# Side-chain changes in a minibinder against RnfABCDGE type electron transport complex subunit B

The target is RnfABCDGE type electron transport complex subunit B from Pseudomonadota.

Target sequence: MGVDQANDIDALLPQTQCRRCGFDGCRPYAVALAAGSTALNRCPPGGEALISRLAALLGRSVLPLDPDRGSAGPPLVALIDETACIGCARCLDDCPTDAILGARRYLHVVLTADCSGCELCLPPCPVDCIRMVPAPDAGDQTLPWEAIQTRARRFRSRHERRQALGARRALPA

Starting binder: SRLLREAIEIIYEMFRQFRELDKSLDELVEAIVIYLRRRRIEEAERVLEVLRAVAEFMRERYGLSDEDIEEVLRRVRRVFQ

Predicted structure:
């Protein structure tokens, strides 16, 4: 019942796991939407295309994107300044799609194909060596729906794998 | 050198991370290439020796074929032209 509707909603979400909607991930937002307890216009990465599809799925009116949650824009990726990075790995620990790799005490790098642009790696960085730059293949416009969905499948897969591996890796980490 | 020691640690850790995170060989190579280009490491033959040694050490643990190792080395060598 509500689980099935939450699954259908989550399948439409961009899976950036950015928390801009005010929820602790895309799945919690989908659950709240299924329960009727939140607005369908709180996901900037999904933009107007997502809002239209959520409205149709839920039988609700289309709304403009909530300006308090941010704006839609072209995709960005994180870039770590290797000359300033101290290798603390806090950014790696917070990356919801496991796009950040490297060695503690040395440095880390971002795999741009796995980076959702969520920016969650920025606040934990103690030396502020991370900035957002345009994604390598991106133009200056928002992505079409099909590209959002193709990227979402990759981000969901990485996030789910991370969560599954997190339970196993909690031992000697 | 200090940069070579760094490269050893980072390449080894990248192999570990890619197997533990179930990433593809393409993703592993891309991460190594990004690191080498950003760090401007110029010791080509020494880096390739390290990469081969790490890949062979990790072969049995992670099921790498000879073809996989040679493909990784070929793609990384192109960074140095």
């Amino acid at each position: 019942m509500g689980v099935d509707q939450a699954n259908d909603i989550d399948a439409l979400l961009p899976q950036t796991q950015c928390r801009r909607c005010g929820f602790d991930g895309c799945r919690p937002y989908a659950v709240a939407l299924a329960a009727g307890s939140t607005a369908l216009n709180r996901c900037p990465p999904g933009g107007e295309a997502l809002i239209s599809r959520l409205a149709a799925l839920l039988g609700r009116s289309v709304l403009p994107l909530d300006p308090d949650r941010g704006s839609a824009g072209p995709p960005l990726v994180a870039l770590i300044d290797e000359t300033a990075c101290i290798g603390c790995a806090r950014c790696l620990d917070d990356c919801p799609t496991d796009a950040i790799l490297g060695a503690r005490r040395y440095l880390h790098v971002v795999l741009t194909a796995d980076c959702s642009g969520c920016e969650l790696c920025l606040p934990p960085c103690p030396v502020d060596c991370i900035r957002m730059v345009p994604a390598p293949d991106a133009g200056d416009q928002t992505l079409p729906w099909e590209a959002i969905q193709t990227r979402a499948r990759r981000f969901r897969s990485r996030h789910e794998r991370r969560q599954a591996l997190g339970a196993r890796r909690a031992l000697p980490a | 050198s200090r940069l070579l020691r760094e490269a050893i640690e980072i390449i080894y850790e990248m192999f570990r991370q890619f197997r533990e995170l179930d990433k593809s060989l393409d993703e592993l190579v891309e991460a190594i290439v990004i690191y080498l280009r950003r760090r401007r490491i110029e010791e080509a033959e020494r880096v390739l020796e390290v990469l081969r040694a790490v890949a062979e050490f990790m072969r049995e643990r992670y099921g790498l074929s000879d073809e996989d190792i040679e493909e990784v080395l070929r793609r990384v060598r192109r960074v140095f032209q």

Every structure here is a model, and every effect on binding comes from a computed assessment of the interface, not from an experiment.

## 1. E27K+R38Y

With E27K+R38Y, both in binder helix 2, predicted affinity decreases sharply from the start. Binder E27 had formed a salt bridge with target R158, and binder R38 another with target E82. Lysine reverses the first charge and tyrosine removes the second. The variant cannot be placed reliably on the target, and either loss could be responsible.

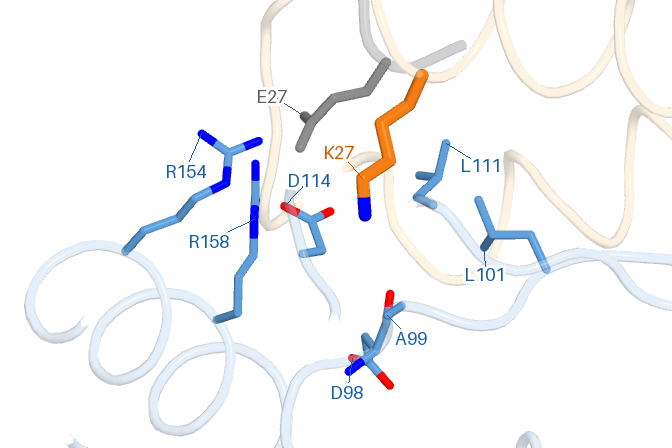
E27K overlaid on the earlier pose near target L111, D114 and R158, with the old side chain gray, the new one orange and target residues blue. In every panel, a dashed line is a polar contact in that particular model; the description keeps to bonds found in a majority of the models.

## 2. D22Q+R39N

D22Q+R39N comes out far behind the start in the prediction. Binder D22, in the loop after helix 1, had made a backbone hydrogen bond to target R158, while R39 in helix 2 rested against target E82. Neutral amides remove two charges that complement their neighbors, which may be why no dependable binding arrangement emerges.

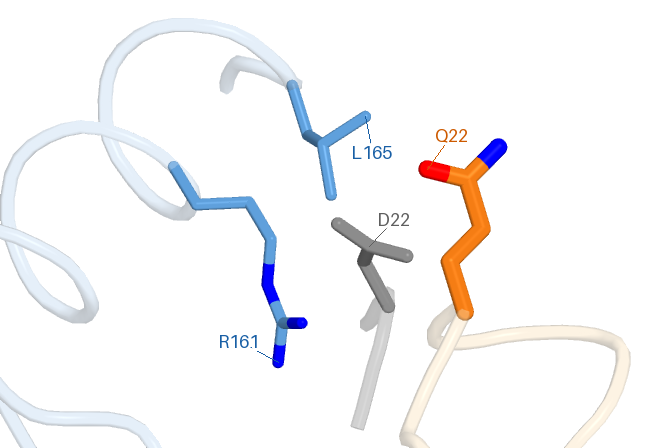
D22Q beside target R161 and L165.

## 3. I10V

Predicted affinity increases with I10V in helix 1, and this variant becomes the running best. Isoleucine had pressed against target Y106 and L107, whereas the smaller valine only grazes them and A103. Meanwhile, target L101 trades its contact with binder K23 for one with M14. Less bulk at position 10 may let the helix settle differently against the target.

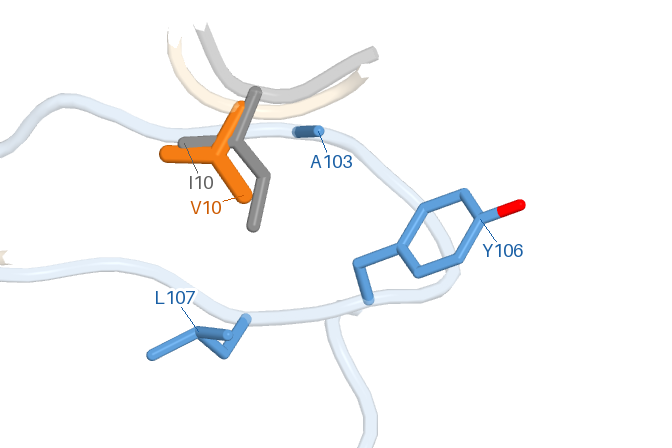
I10V with target A103, Y106 and L107.

## 4. L21E

L21E, at the end of helix 1, falls far behind the running best in the prediction. The leucine had lain against target D98. Glutamate would put one negative charge beside another and remove nonpolar surface, a plausible reason that the model finds no convincing placement.

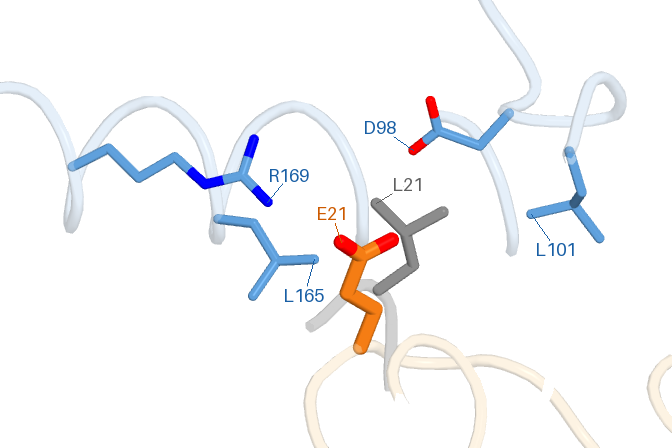
L21E overlaid on the earlier pose, with target D98, L101, L165 and R169.

## 5. R39H

R39H in helix 2 brings a large decrease in predicted affinity. In the running best, this arginine hydrogen-bonds to the backbone of target E82 and lies against target L107. Histidine is shorter and mostly uncharged, so it probably cannot do the same, although the new complex is too uncertain to show its contacts.

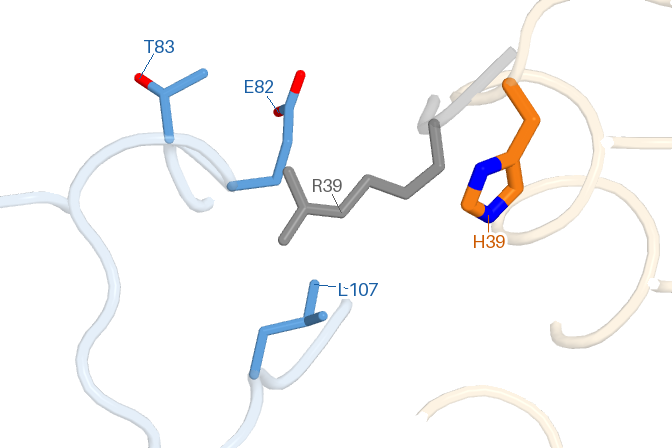
R39H superimposed on the earlier pose near target E82, T83 and L107.

## 6. E6Q+E20R

The helix 1 pair E6Q+E20R comes out far behind in the prediction. Binder E6 had touched target Y106, and binder E20 had formed a salt bridge with target R169. Arginine at position 20 could turn that attraction into repulsion. With two changes and no trustworthy model of the complex, however, E6Q may share the blame.

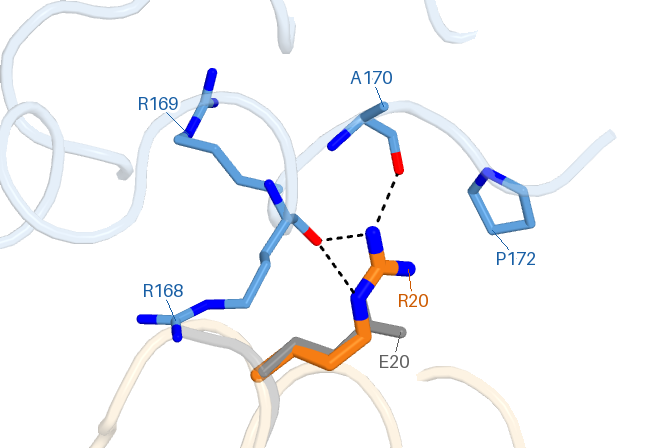
E20R near target R168 and R169.

## 7. E9R+E13R

Predicted affinity decreases steeply with E9R+E13R, on successive turns of helix 1. Binder E9 had leaned on target Y106, and E13 on target G102 and A103. Two arginines add bulk and reverse the local charge, either of which might disturb the fit. The binder's position becomes uncertain, so no new contacts help to decide.

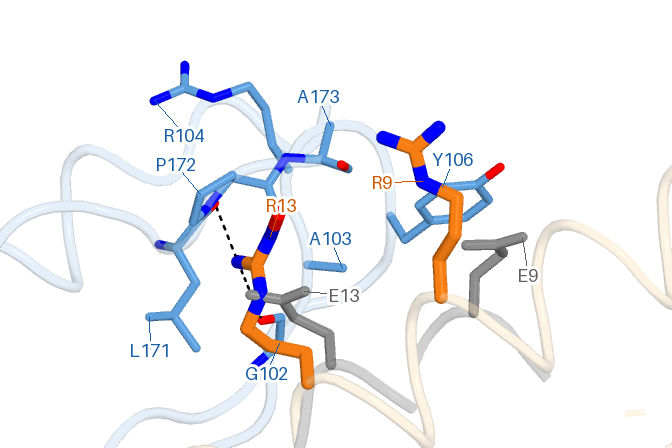
E9R and E13R with target G102, A103, R104 and Y106.

## 8. L21E+K23Y

The prediction puts L21E+K23Y far behind the running best. In the binder loop, K23 had hydrogen-bonded to the backbone of target D98 and formed a salt bridge with target D114, a pairing that tyrosine cannot keep. The complex is poorly defined, but L21E alone already has that effect, so the cost of K23Y is unknown.

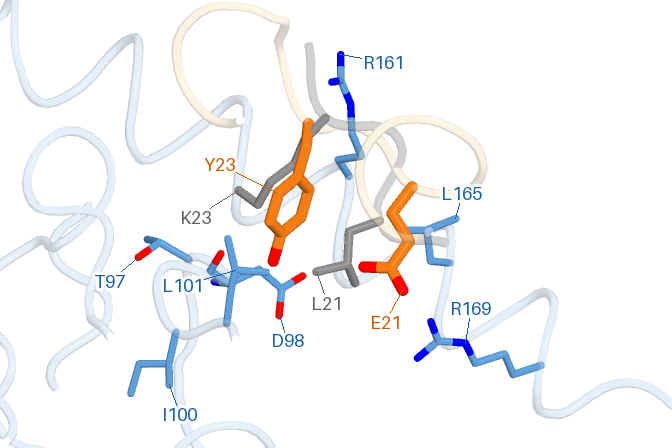
L21E and K23Y overlaid on the earlier pose around target T97, D98 and L101.

## 9. D22R

With D22R in the loop, predicted affinity decreases greatly. In the running best, binder D22 meets target R161 through both a salt bridge and a backbone hydrogen bond. Arginine brings a positive charge to this arginine-rich target helix, and repulsion may explain why the variant has no clear bound position.

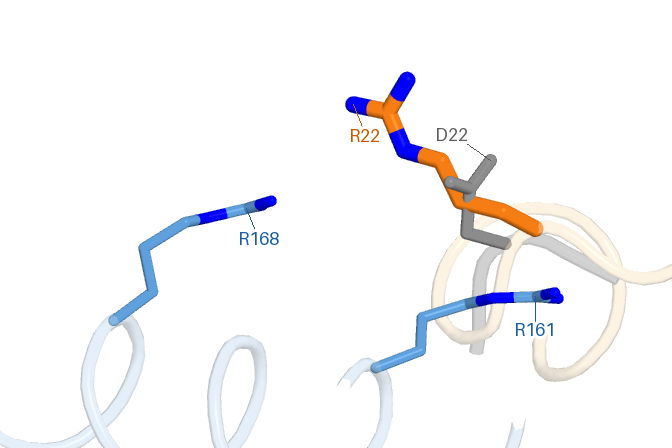
D22R beside target R161 and R168.

## 10. R38I+L48E

R38I+L48E comes out far ahead in the prediction, and both changes join I10V in the running best. Binder R38 in helix 2 had touched target L79, hydrogen-bonded to the backbone of I80 and paired with E82. Isoleucine gives up those interactions and nestles against target E82 and V109.

A compact nonpolar side chain may suit the surface around V109 better than a flexible, charged one. Binder position 48, in helix 3, makes no lasting target contact before or after. The contacts therefore point toward R38I, but neither change is tested alone.

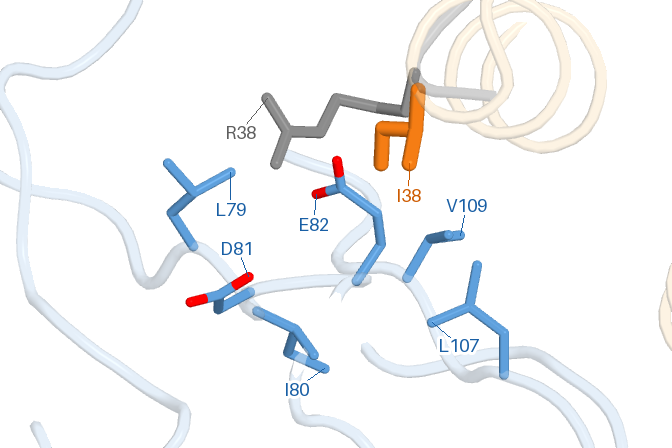
R38I among target L79, I80, E82 and V109.

## 11. E6D

E6D in helix 1 produces a large decrease in predicted affinity from the new running best. Aspartate keeps the charge and, though shorter, still touches target Y106. Elsewhere, binder D22 loses its backbone hydrogen bond to target R158 and I38 loses target V109, while binder V10 and A31 gain contacts with target Y106 and L111. The binder may have shifted, but the local contact does not explain so large an effect.

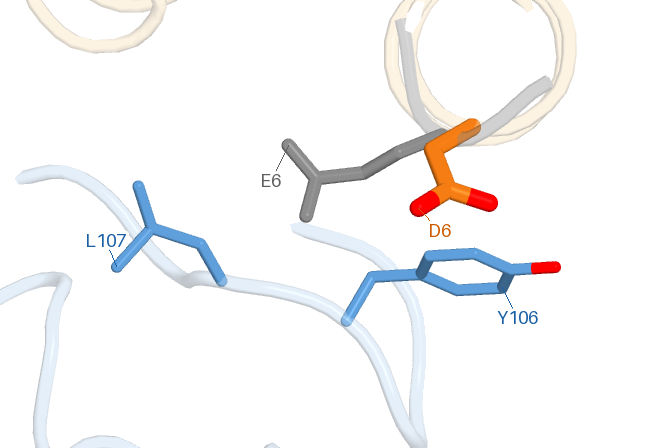
E6D with target Y106 and L107.

## 12. R5E+E30K

R5E+E30K lands far behind in the prediction. Binder R5 in helix 1 had only brushed target Y106, while E30 in helix 2 lay against target L111. Both charges are reversed, and the model no longer settles on a placement. Neither residue had a salt bridge to the target, so the contacts offer little explanation.

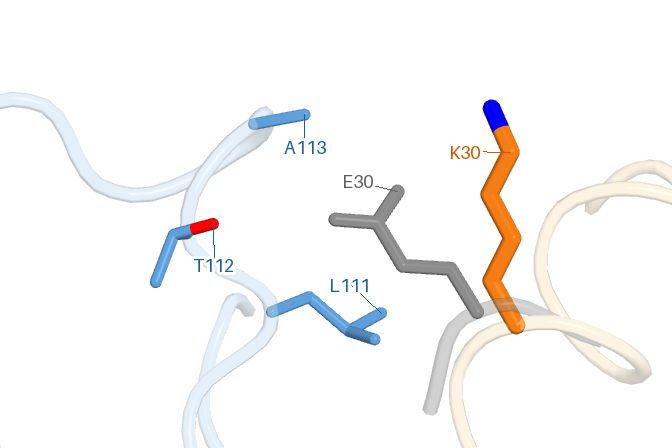
E30K near target L111, T112 and A113.

## 13. R5Q+E13K

For R5Q+E13K, both in helix 1, predicted affinity decreases sharply. Binder Q5 makes no consistent contact, K13 lies on target G102 and A103 as the glutamate did, and binder I38 loses target V109. Taken with E9R+E13R, this suggests that positive charge is unwelcome at position 13, though neither variant isolates it.

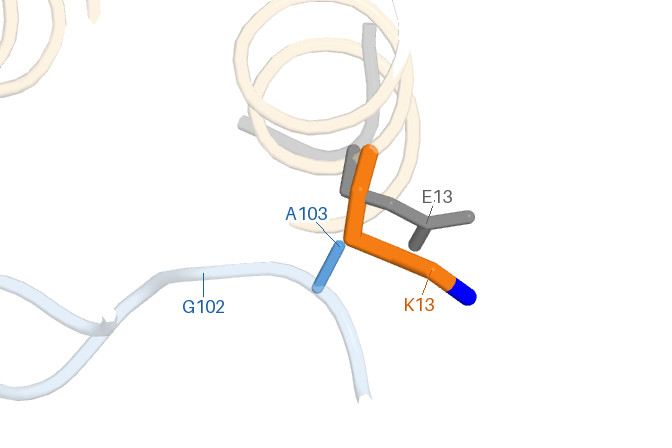
E13K against target G102 and A103.

## 14. R39K

R39K in helix 2 comes out behind in the prediction. The arginine had rested on target E82, whereas lysine only skims target L107. New contacts from binder V10 to target Y106 and from M14 to target V109 apparently do not compensate. Since the charge is kept, arginine's reach or its broad guanidinium group probably matters, as R39H also suggests.

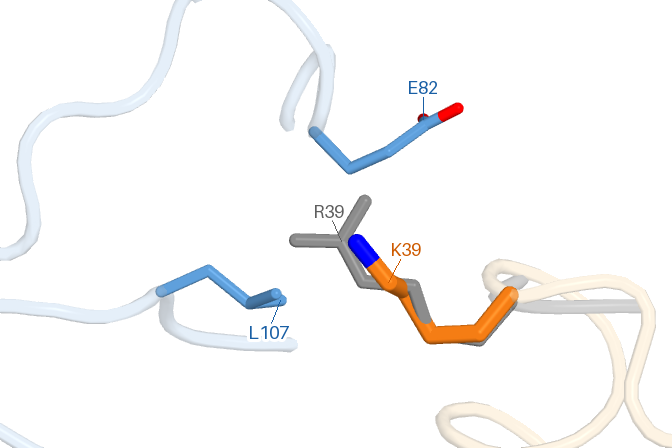
R39K with target E82 and L107.

## 15. E20Q+E30L

A large decrease in predicted affinity follows E20Q+E30L. Binder E20 had been in light contact with target R161, L165, R168 and R169, a largely basic patch that glutamine would attract less. Leucine at binder position 30 might seem a good partner for target L111, but the model gives no reliable arrangement in which to check. The two effects cannot be separated.

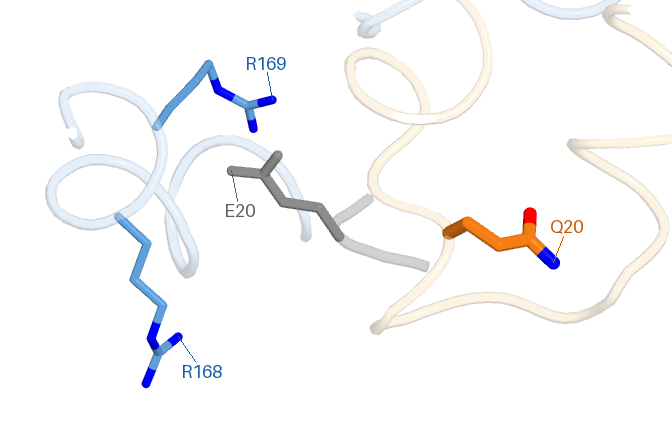
E20Q superimposed on the earlier pose near target R168 and R169.

## 16. R5Y

Predicted affinity decreases with R5Y in helix 1. The arginine had grazed target Y106, and the tyrosine finds no steady partner. Binder V10, M14 and A31 gain contacts, but I38 loses target V109. That loss also accompanies E6D and R5Q+E13K, so it may matter more than the gains.

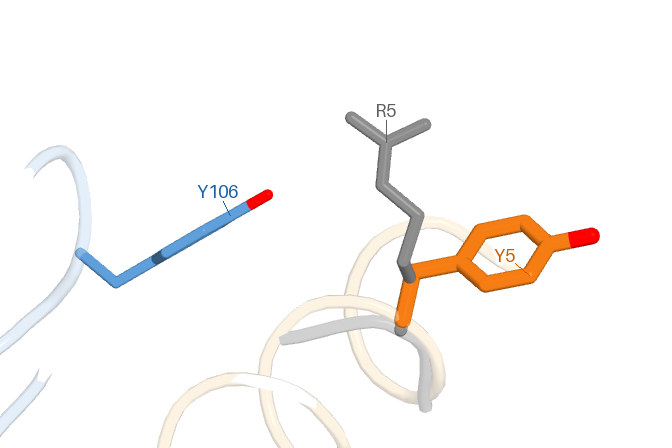
R5Y beside target Y106.

## The overall best and what this target wants

The best design is variant 10, which carries I10V+R38I+L48E. It comes out far ahead of the start in the prediction, and its interface is modelled with confidence.

Final binder: SRLLREAIEVIYEMFRQFRELDKSLDELVEAIVIYLRIRRIEEAERVEEVLRAVAEFMRERYGLSDEDIEEVLRRVRRVFQ

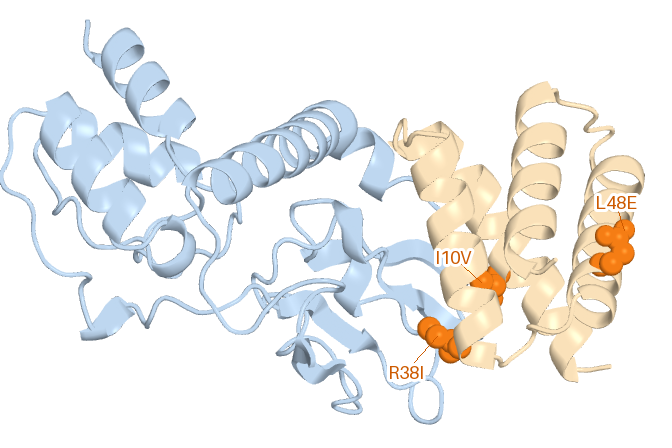
The final complex, with the target pale blue, the binder pale orange and the side chains changed by I10V+R38I+L48E as orange spheres.

The predictions favor a binder that covers the target's nonpolar strand residues with two helices. On helix 2, I34, Y35 and I38 provide hydrophobic cover for target L107, V109 and L111, with E27 and E30 also against L111. On helix 1, M14 and Q17 meet target L101, and Q17 hydrogen-bonds to the backbone of target G102. Valine is preferred to isoleucine at binder position 10, and isoleucine at 38 is favored in combination with E48.

Around this core, the predictions favor complementary charges. Binder D22 sits by target R158 and R161, binder K23 pairs with target D114, and binder E27 with target R154. They also favor keeping leucine at position 21 against target D98, arginine at 39 against target E82, and R5 and E6 near target Y106.

The clearest changes to avoid are glutamate at binder position 21, arginine at 22, and shorter side chains at 6 or 39, even with the same charge. Replacing the glutamates at 9, 13, 20, 27 or 30 is also disfavored in the predictions, though that evidence comes only from paired changes.